# Redesigning a nanobody against a sponge death domain protein

The target is a death domain-containing protein from Amphimedon queenslandica, and the binder is a nanobody.

Target sequence: MPNPELLMKKVPLQRDLLRLFNGQSDQWQTIGTGLGVSHSDLMPLPGQALNNLGMIFDRWLKAYKNVTWKAICNLCEDWDQLGQSKAKVAKFLESDRAHEEYGTKPDFDG

Starting nanobody: QVQLQESGGGLVQPGGSLRLSCAASGTSLYLFTSGWYRQAPGKERELVASINLSGITKYAESVEGRFTISRDNVKNTLYLQMNSLKPEDTAMYYCRDGLYNSWGQGTQVTVSS

Co-folded model of the target and the binder:
């Protein structure tokens, strides 16, 4: 049986963050603010939202302070406009794939 | 489909205790803030207790020190231990999830001598 508390303590892979949040890449400034990541040097230009989001996640993951799935859940709870990503994060964190990918799935022969 | 099933209500005397349970499926009671609410006849539904993903709890002033919220993350179940019950605690008690903000059907708590 997956243990969601173990997964909540794991460091997210950037590819998972981007996949779960890409539908709301226009919220990159909100996400940066909510994660406590500097983004004043990033330009709000057409077509740059996904790149800016990627930059924000890269900076957050390199900060080495409370960079866990728990922080991502807190972000989604604190900012109502992130509801689309909130649902995707919840579905992912409860999935067999997430627990297999982060090594939190119980032993089994499958 | 979100399902929240409250149980554990009943009739008790003042000073008595009850333990409410809320079993959830199709949603999460542990990834986001979830809680217990109550509604007495003719009143608006009010927050009784909440617990966030870090386990930090909050209580309505009227129940603090008497009620304790807890949860079992593995069973996806939320609990409310109610001690030192008073007639003014009489209400329908509802569980609410933090992902979809859904409500259960409620469980009646009646405190009377």
């Amino acid at each position: 049986m997956p243990n969601p508390e173990l997964l909540m303590k794991k460091v997210p892979l950037q590819r998972d963050l981007l996949r779960l949040f890409n539908g709301q890449s226009d919220q990159w400034q909100t996400i940066g603010t909510g994660l406590g990541v500097s983004h004043s040097d990033l330009m709000p230009l057409p077509g740059q939202a996904l790149n800016n989001l990627g930059m924000i996640f890269d900076r957050w993951l390199k900060a080495y302070k409370n960079v866990t799935w728990k922080a991502i859940c807190n972000l989604c709870e604190d900012w109502d406009q992130l509801g689309q990503s909130k649902a995707k994060v919840a579905k992912f964190l409860e999935s067999d794939r997430a627990h297999e990918e982060y090594g939190t799935k119980p032993d089994f022969d499958g | 489909q979100v399902q929240l099933q409250e149980s554990g209500g009943g009739l008790v005397q003042p000073g008595g205790s009850l333990r409410l349970s809320c079993a959830a499926s199709g949603t999460s009671l542990y990834l986001f803030t979830s809680g217990w609410y109550r509604q007495a006849p003719g009143k608006e539904r009010e927050l009784v207790a909440s617990i966030n993903l870090s386990g930090i709890t909050k209580y309505a002033e009227s129940v603090e020190g008497r009620f304790t919220i807890s949860r079992d993350n593995v069973k996806n179940t939320l609990y409310l231990q109610m001690n030192s019950l008073k007639p003014e605690d009489t209400a329908m008690y509802y569980c609410r999830d933090g992902l979809y903000n859904s409500w259960g059907q409620g469980t009646q708590v009646t405190v009377s001598s």

Every structure and outcome here is a computed prediction, with no assay behind it. Residues are numbered sequentially along each chain, not by an antibody scheme.

The site combines the target's N-terminal loop, Met1 to Glu5, with helical surface that includes Met8, Lys70 to Glu77, and Lys86 to Glu94. The nanobody's CDR1 runs across it from Pro4 to Glu77, while CDR2 meets Lys70 and CDR3 meets Lys86 and Ala90. Each variant changes the baseline, meaning the best design so far.

## Ser28→Lys and Leu99→Trp

Q: Are Ser28→Lys in CDR1 and Leu99→Trp in CDR3 favourable for binding?

A: No, the prediction is strongly unfavourable. Ser28 only grazes the target's Glu94, while Leu99 rests against its Lys86 and Ala90. The variant cannot be placed reliably. Tryptophan may be too bulky there, but either change could be responsible.

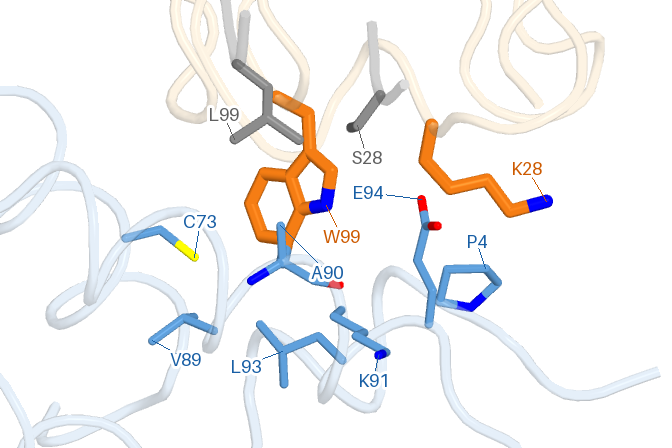
Leu99→Trp and Ser28→Lys, with old side chains gray, new ones orange, and target residues such as Pro4, Ala90 and Glu94 blue. Only one of the repeated predictions is pictured each time, with dashes for its possible hydrogen bonds; the description keeps to bonds found in a majority of the models.

## Ser28→Trp and Leu53→Ser

Q: Is Ser28→Trp with CDR2's Leu53→Ser a gain or a loss?

A: A predicted gain, and the new baseline. Where serine offers little, Trp28 lies along the target's Met1 to Pro4 and Glu94, hydrogen bonding to Pro2's backbone and, through its own backbone, to Glu94. Position 53 trades contact with the target's Lys70 for a hydrogen bond to Asn74. The binder's Thr27 also gains a bond to Glu94. The broad indole ring plausibly suits the proline-containing loop, though this variant cannot apportion credit.

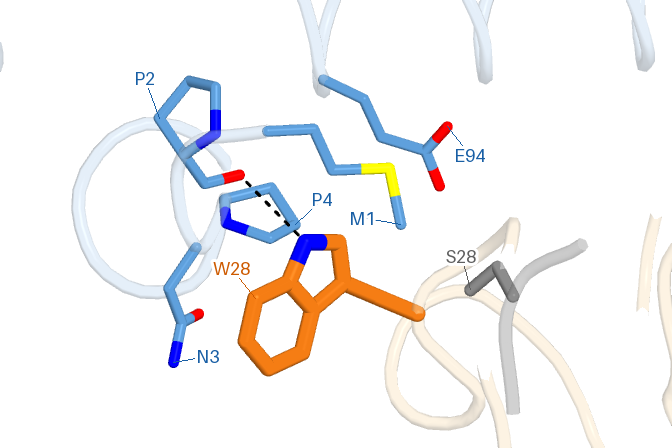
Ser28→Trp beside the target's Met1, Pro2, Asn3, Pro4 and Glu94.

## Asn101→Gly

Q: Is Asn101→Gly in CDR3 an improvement or a regression?

A: A predicted improvement, so it joins the baseline. Neither residue touches the target consistently, and contacts don't explain the result. Glycine may let the loop settle more comfortably.

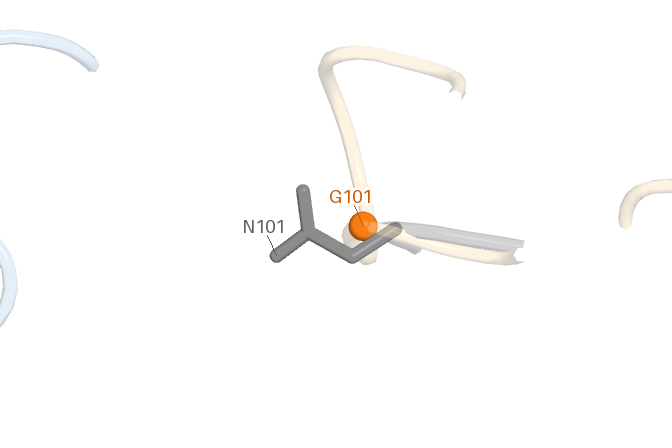
Asn101→Gly, with no target residue close enough to draw.

## Thr27→Ile

Q: What's the effect of Thr27→Ile in CDR1?

A: Negative, by prediction. Threonine hydrogen bonds to the target's Glu94, whereas isoleucine merely brushes Glu94 and Met1. Both are branched, so the missing hydroxyl is the likely cost.

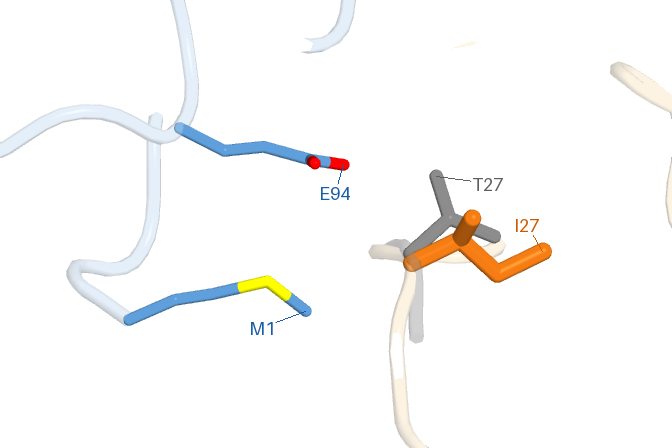
Thr27→Ile near the target's Met1 and Glu94.

## Phe32→Gly

Q: Is Phe32→Gly in CDR1 a favourable change?

A: No, it is expected to be very unfavourable. The ring sits against the target's Cys73, Glu77 and Lys86, whose charged side chains also have greasy stems. Glycine removes that packing surface, which probably explains why no dependable complex emerges.

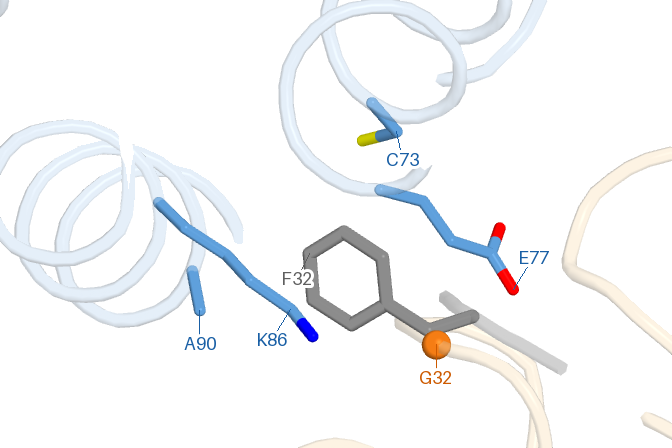
Phe32→Gly with the target's Cys73, Glu77, Lys86 and Ala90.

## Leu31→Gly

Q: Does Leu31→Gly in CDR1 count as a gain or a loss?

A: A large predicted loss. Leu31 nestles among the target's Pro4, Met8, Ala90 and Glu94, a mostly nonpolar patch. Glycine would leave it unfilled, and the binder's position becomes uncertain.

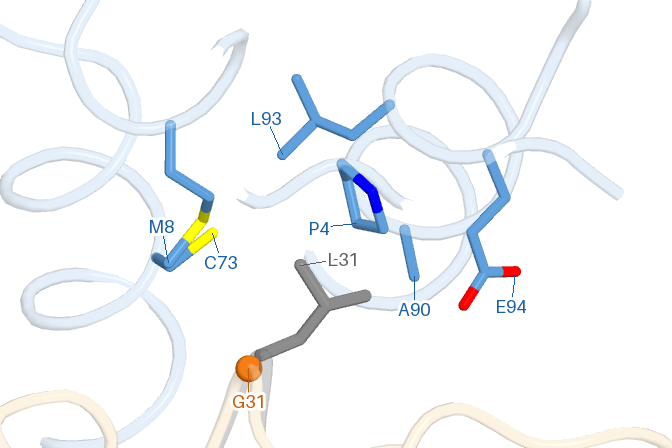
Leu31→Gly laid onto the earlier design's pose, near the target's Pro4, Met8, Ala90 and Glu94.

## Trp28→Arg

Q: Does Trp28→Arg improve on the baseline or regress?

A: A modelled regression. Arginine keeps the contact and backbone hydrogen bond with the target's Glu94 but lets go of Met1 to Pro4. The binder's Thr27 loses its Glu94 bond, and Leu31 swaps Pro4 for Leu93. Covering the loop seems to matter more than placing a positive charge near the glutamate.

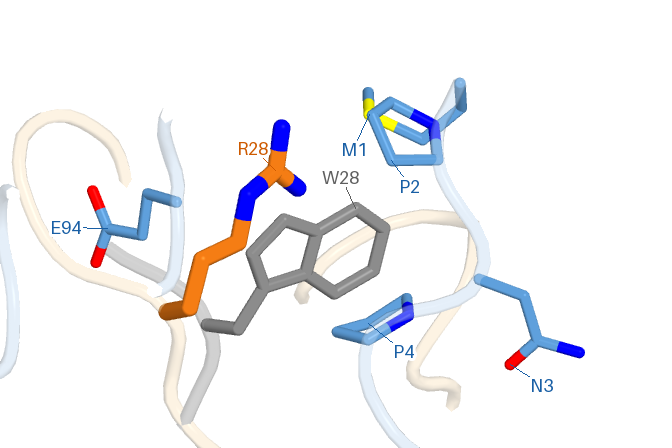
Trp28→Arg beside the target's Met1 to Pro4 and Glu94.

## Gly26→Asn and Thr27→Asn

Q: What do Gly26→Asn and Thr27→Asn in CDR1 do to binding?

A: The computed effect is strongly negative. Position 26 loses its faint touch on the target's Met1 and Glu94, and Asn27 meets Glu94 without threonine's hydrogen bond. The binder's Trp28 picks up Ala90 but gives up Met1 and its bond to Pro2. Either change might be nudging CDR1 out of place.

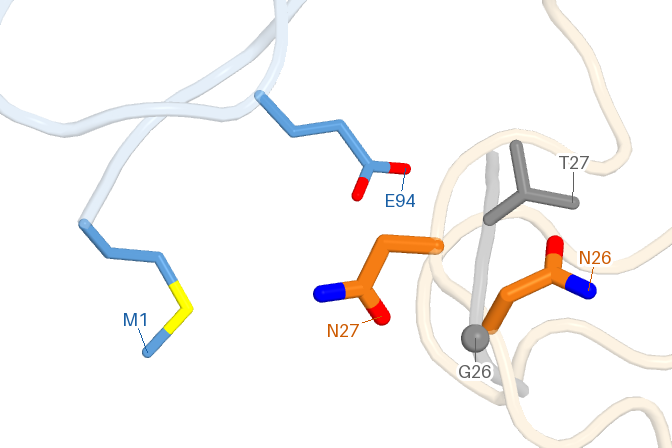
Thr27→Asn and Gly26→Asn near the target's Met1 and Glu94.

## Gly98→Leu

Q: Is Gly98→Leu in CDR3 favourable?

A: No, it is modelled as highly unfavourable. Gly98 hydrogen bonds to the target's Lys86 through its backbone, and with leucine no trustworthy arrangement is found. The loop may need a shape that glycine adopts most easily.

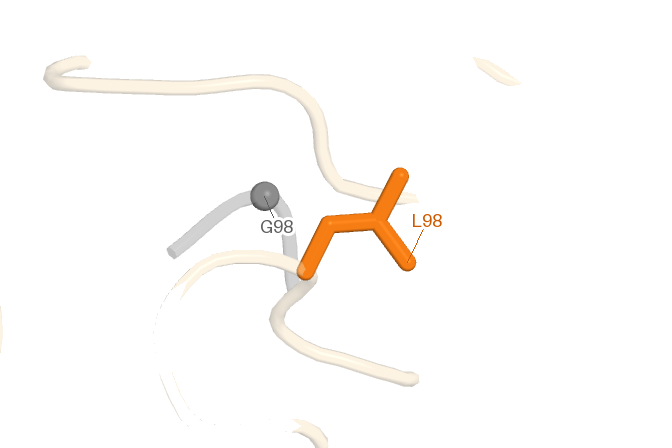
Gly98→Leu, with no target residue near enough to show.

## Phe32→Ile

Q: Is Phe32→Ile a gain or a loss?

A: A heavy loss in the prediction. Phenylalanine spans the target's Cys73, Glu77 and Lys86, but the isoleucine variant has no convincing placement. Being hydrophobic is apparently insufficient here, and the ring's reach or flatness probably matters.

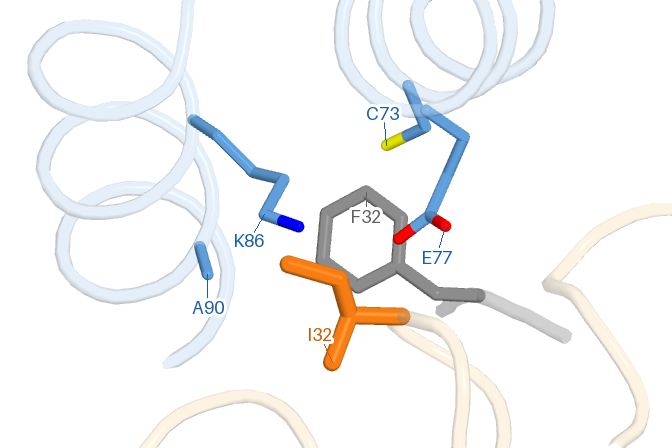
Phe32→Ile with the target's Cys73, Glu77, Lys86 and Ala90.

## Leu31→Ser

Q: Is Leu31→Ser a step forward or back?

A: A big step back in predicted binding. Leucine's contacts with the target's Pro4, Met8, Ala90 and Glu94 give way to an unresolved interface. Small, polar serine seems no more able than glycine to fill this patch.

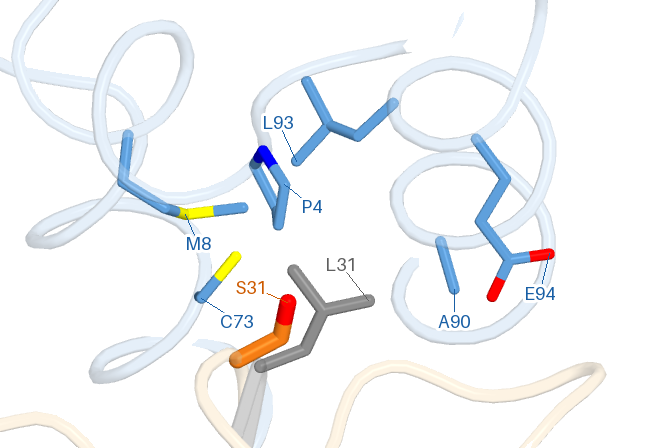
Leu31→Ser among the target's Pro4, Met8, Ala90, Leu93 and Glu94.

## Tyr30→Arg

Q: What's the effect of Tyr30→Arg in CDR1?

A: Sharply negative, as computed. Tyr30 lies over the target's Asn3, Pro4 and Glu5, hydrogen bonding to Asn3 and the Glu5 backbone. Arginine could in principle pair with Glu5, yet no credible complex results. A long, charged side chain may fit poorly beside the proline.

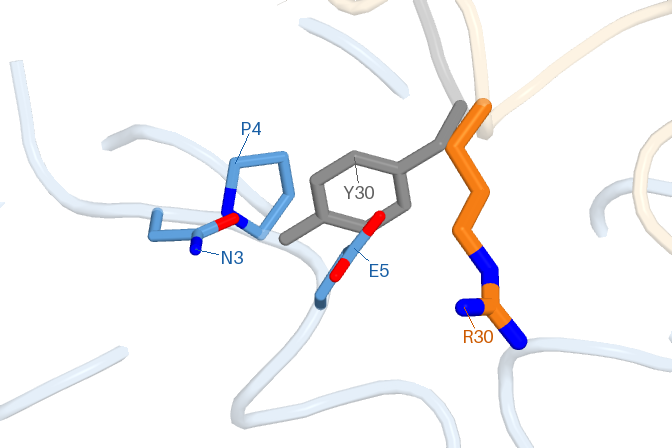
Tyr30→Arg beside the target's Asn3, Pro4 and Glu5.

## Tyr30→Trp and Thr33→Arg

Q: Are Tyr30→Trp and Thr33→Arg, both in CDR1, favourable together?

A: No, they are predicted to be very unfavourable. Tyr30 covers the target's Asn3 to Glu5, and Thr33 bonds to Glu77 through both side chain and backbone. The variant has no reliable pose. Tryptophan might crowd the loop, or arginine might break the close fit to Glu77, and the two cannot be separated.

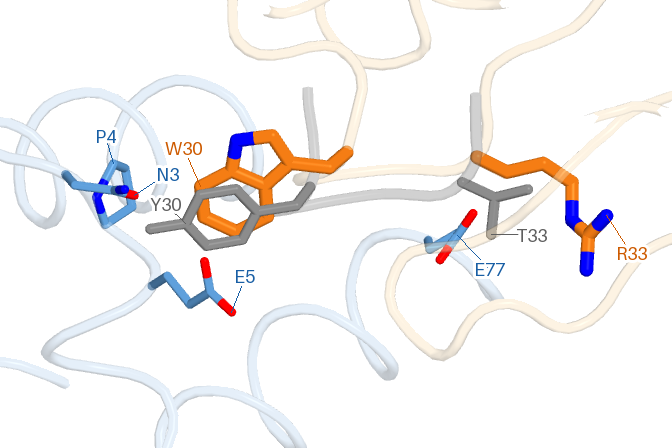
Tyr30→Trp and Thr33→Arg with the target's Asn3, Pro4, Glu5 and Glu77.

## Leu31→Asn and Ser53→Thr

Q: Is Leu31→Asn with Ser53→Thr a gain or a loss?

A: A large expected loss. In this baseline Ser53 only skims the target's Met8, Lys70 and Asn74, while Leu31 fills its nonpolar patch. The variant's placement is uncertain. Earlier results at position 31 make the polar asparagine the likelier cause, though threonine is untested alone.

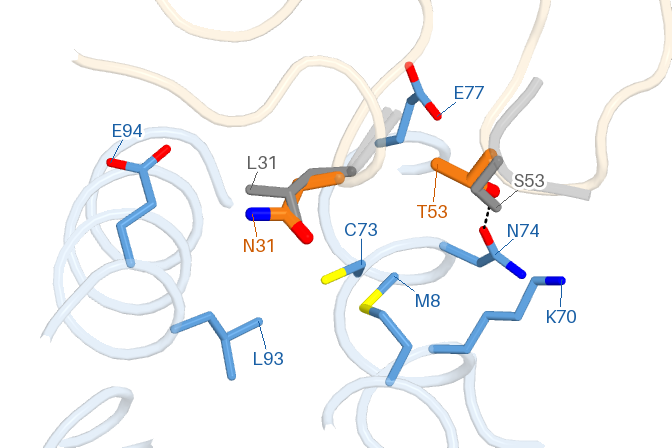
Leu31→Asn and Ser53→Thr with target residues including Met8, Lys70, Asn74 and Glu94.

## Gly98→Gln

Q: Is Gly98→Gln an improvement or a regression?

A: A major predicted regression. The backbone bond to the target's Lys86 survives, and the binder's Leu31 and Phe32 even add contacts with Leu93 and Ala90, respectively. Contacts don't account for this outcome. As with leucine, a side chain here may strain the loop.

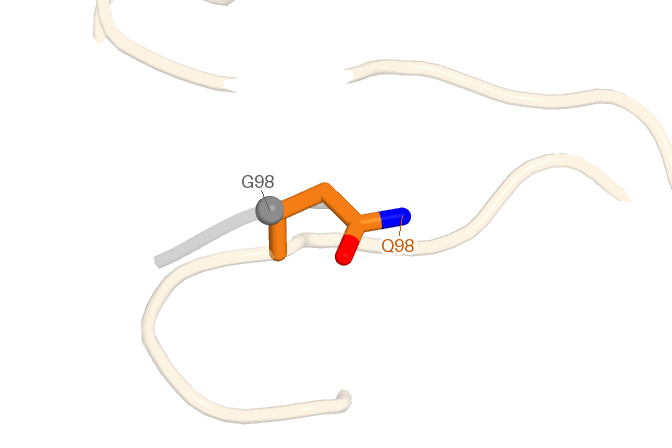
Gly98→Gln, with no target residue within drawing range.

## Tyr30→Ile

Q: What does Tyr30→Ile do to binding?

A: The predicted effect is strongly positive, making this the new baseline. Isoleucine gives up tyrosine's hydrogen bonds to the target's Asn3 and Glu5, stays against Pro4 and Glu5, and reaches Met8. The binder's Leu31 also gains Leu93. A compact hydrophobic group beside proline and methionine seems worth more than those polar bonds, which water can readily replace.

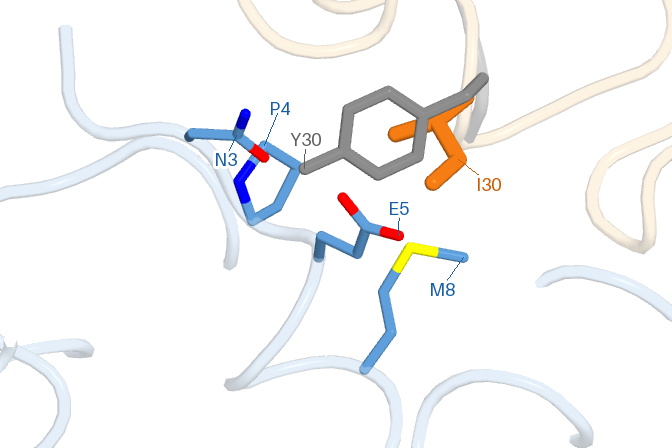
Tyr30→Ile beside the target's Asn3, Pro4, Glu5 and Met8.

## Leu99→Met

Q: Is Leu99→Met a favourable change?

A: No, it is computed to be highly unfavourable. Methionine keeps leucine's contacts with the target's Lys86 and Ala90 and adds Ala87. However, the binder's Trp28 loses Met1 and its bond to Pro2. The longer side chain may shift the binder enough to loosen that grip.

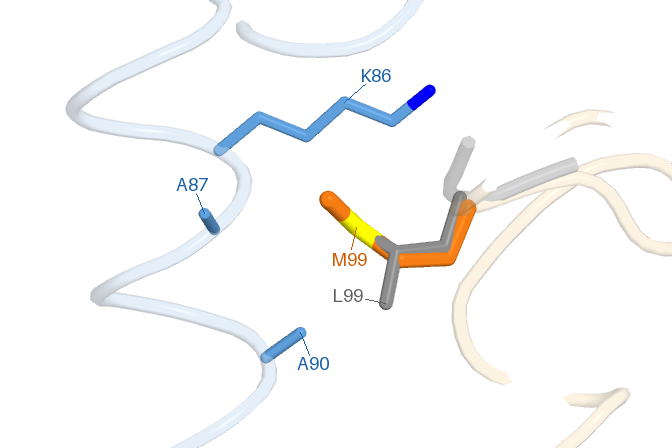
Leu99→Met with the target's Lys86, Ala87 and Ala90.

## The resulting design

The best design carries Ser28→Trp, Tyr30→Ile, Leu53→Ser and Asn101→Gly. It is predicted to bind far better than the starting nanobody, with a confidently modelled interface.

Final nanobody: QVQLQESGGGLVQPGGSLRLSCAASGTWLILFTSGWYRQAPGKERELVASINSSGITKYAESVEGRFTISRDNVKNTLYLQMNSLKPEDTAMYYCRDGLYGSWGQGTQVTVSS

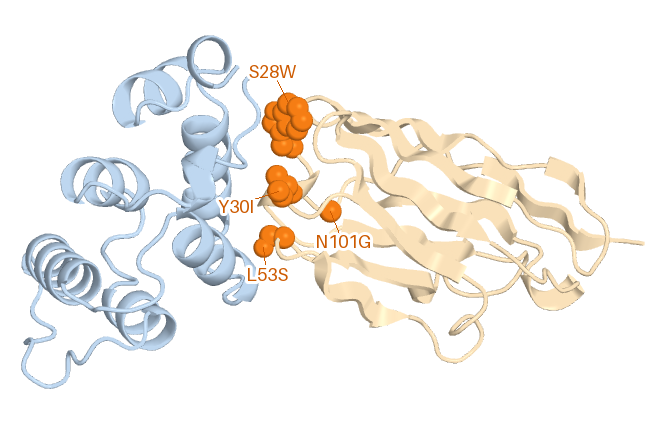
The whole final complex, with the target pale blue, the binder pale orange, and side chains that differ from the start as orange spheres.

## What this target wants

The predictions favour an interface carried mainly by CDR1. The binder's Trp28 supplies a broad ring for the target's N-terminal loop, Ile30 and Leu31 supply aliphatic bulk around Pro4 and Met8, and Phe32 lays a ring against Cys73, Glu77 and Lys86. On either side, the hydroxyls of Thr27 and Thr33 bond to the target's Glu94 and Glu77, although Thr33 is never varied alone.

In CDR3, the predictions favour glycine at 98 and 101, and leucine at 99 against the target's Lys86 and Ala90. Serine at 53 is carried along without a test of its own.

They argue against small or polar residues at 31, losing the ring at 32, adding a side chain at 98, lengthening 99, and putting arginine at 28 or 30 despite the target's nearby glutamates. Close shape fit appears to count for more here than added charge or extra contacts.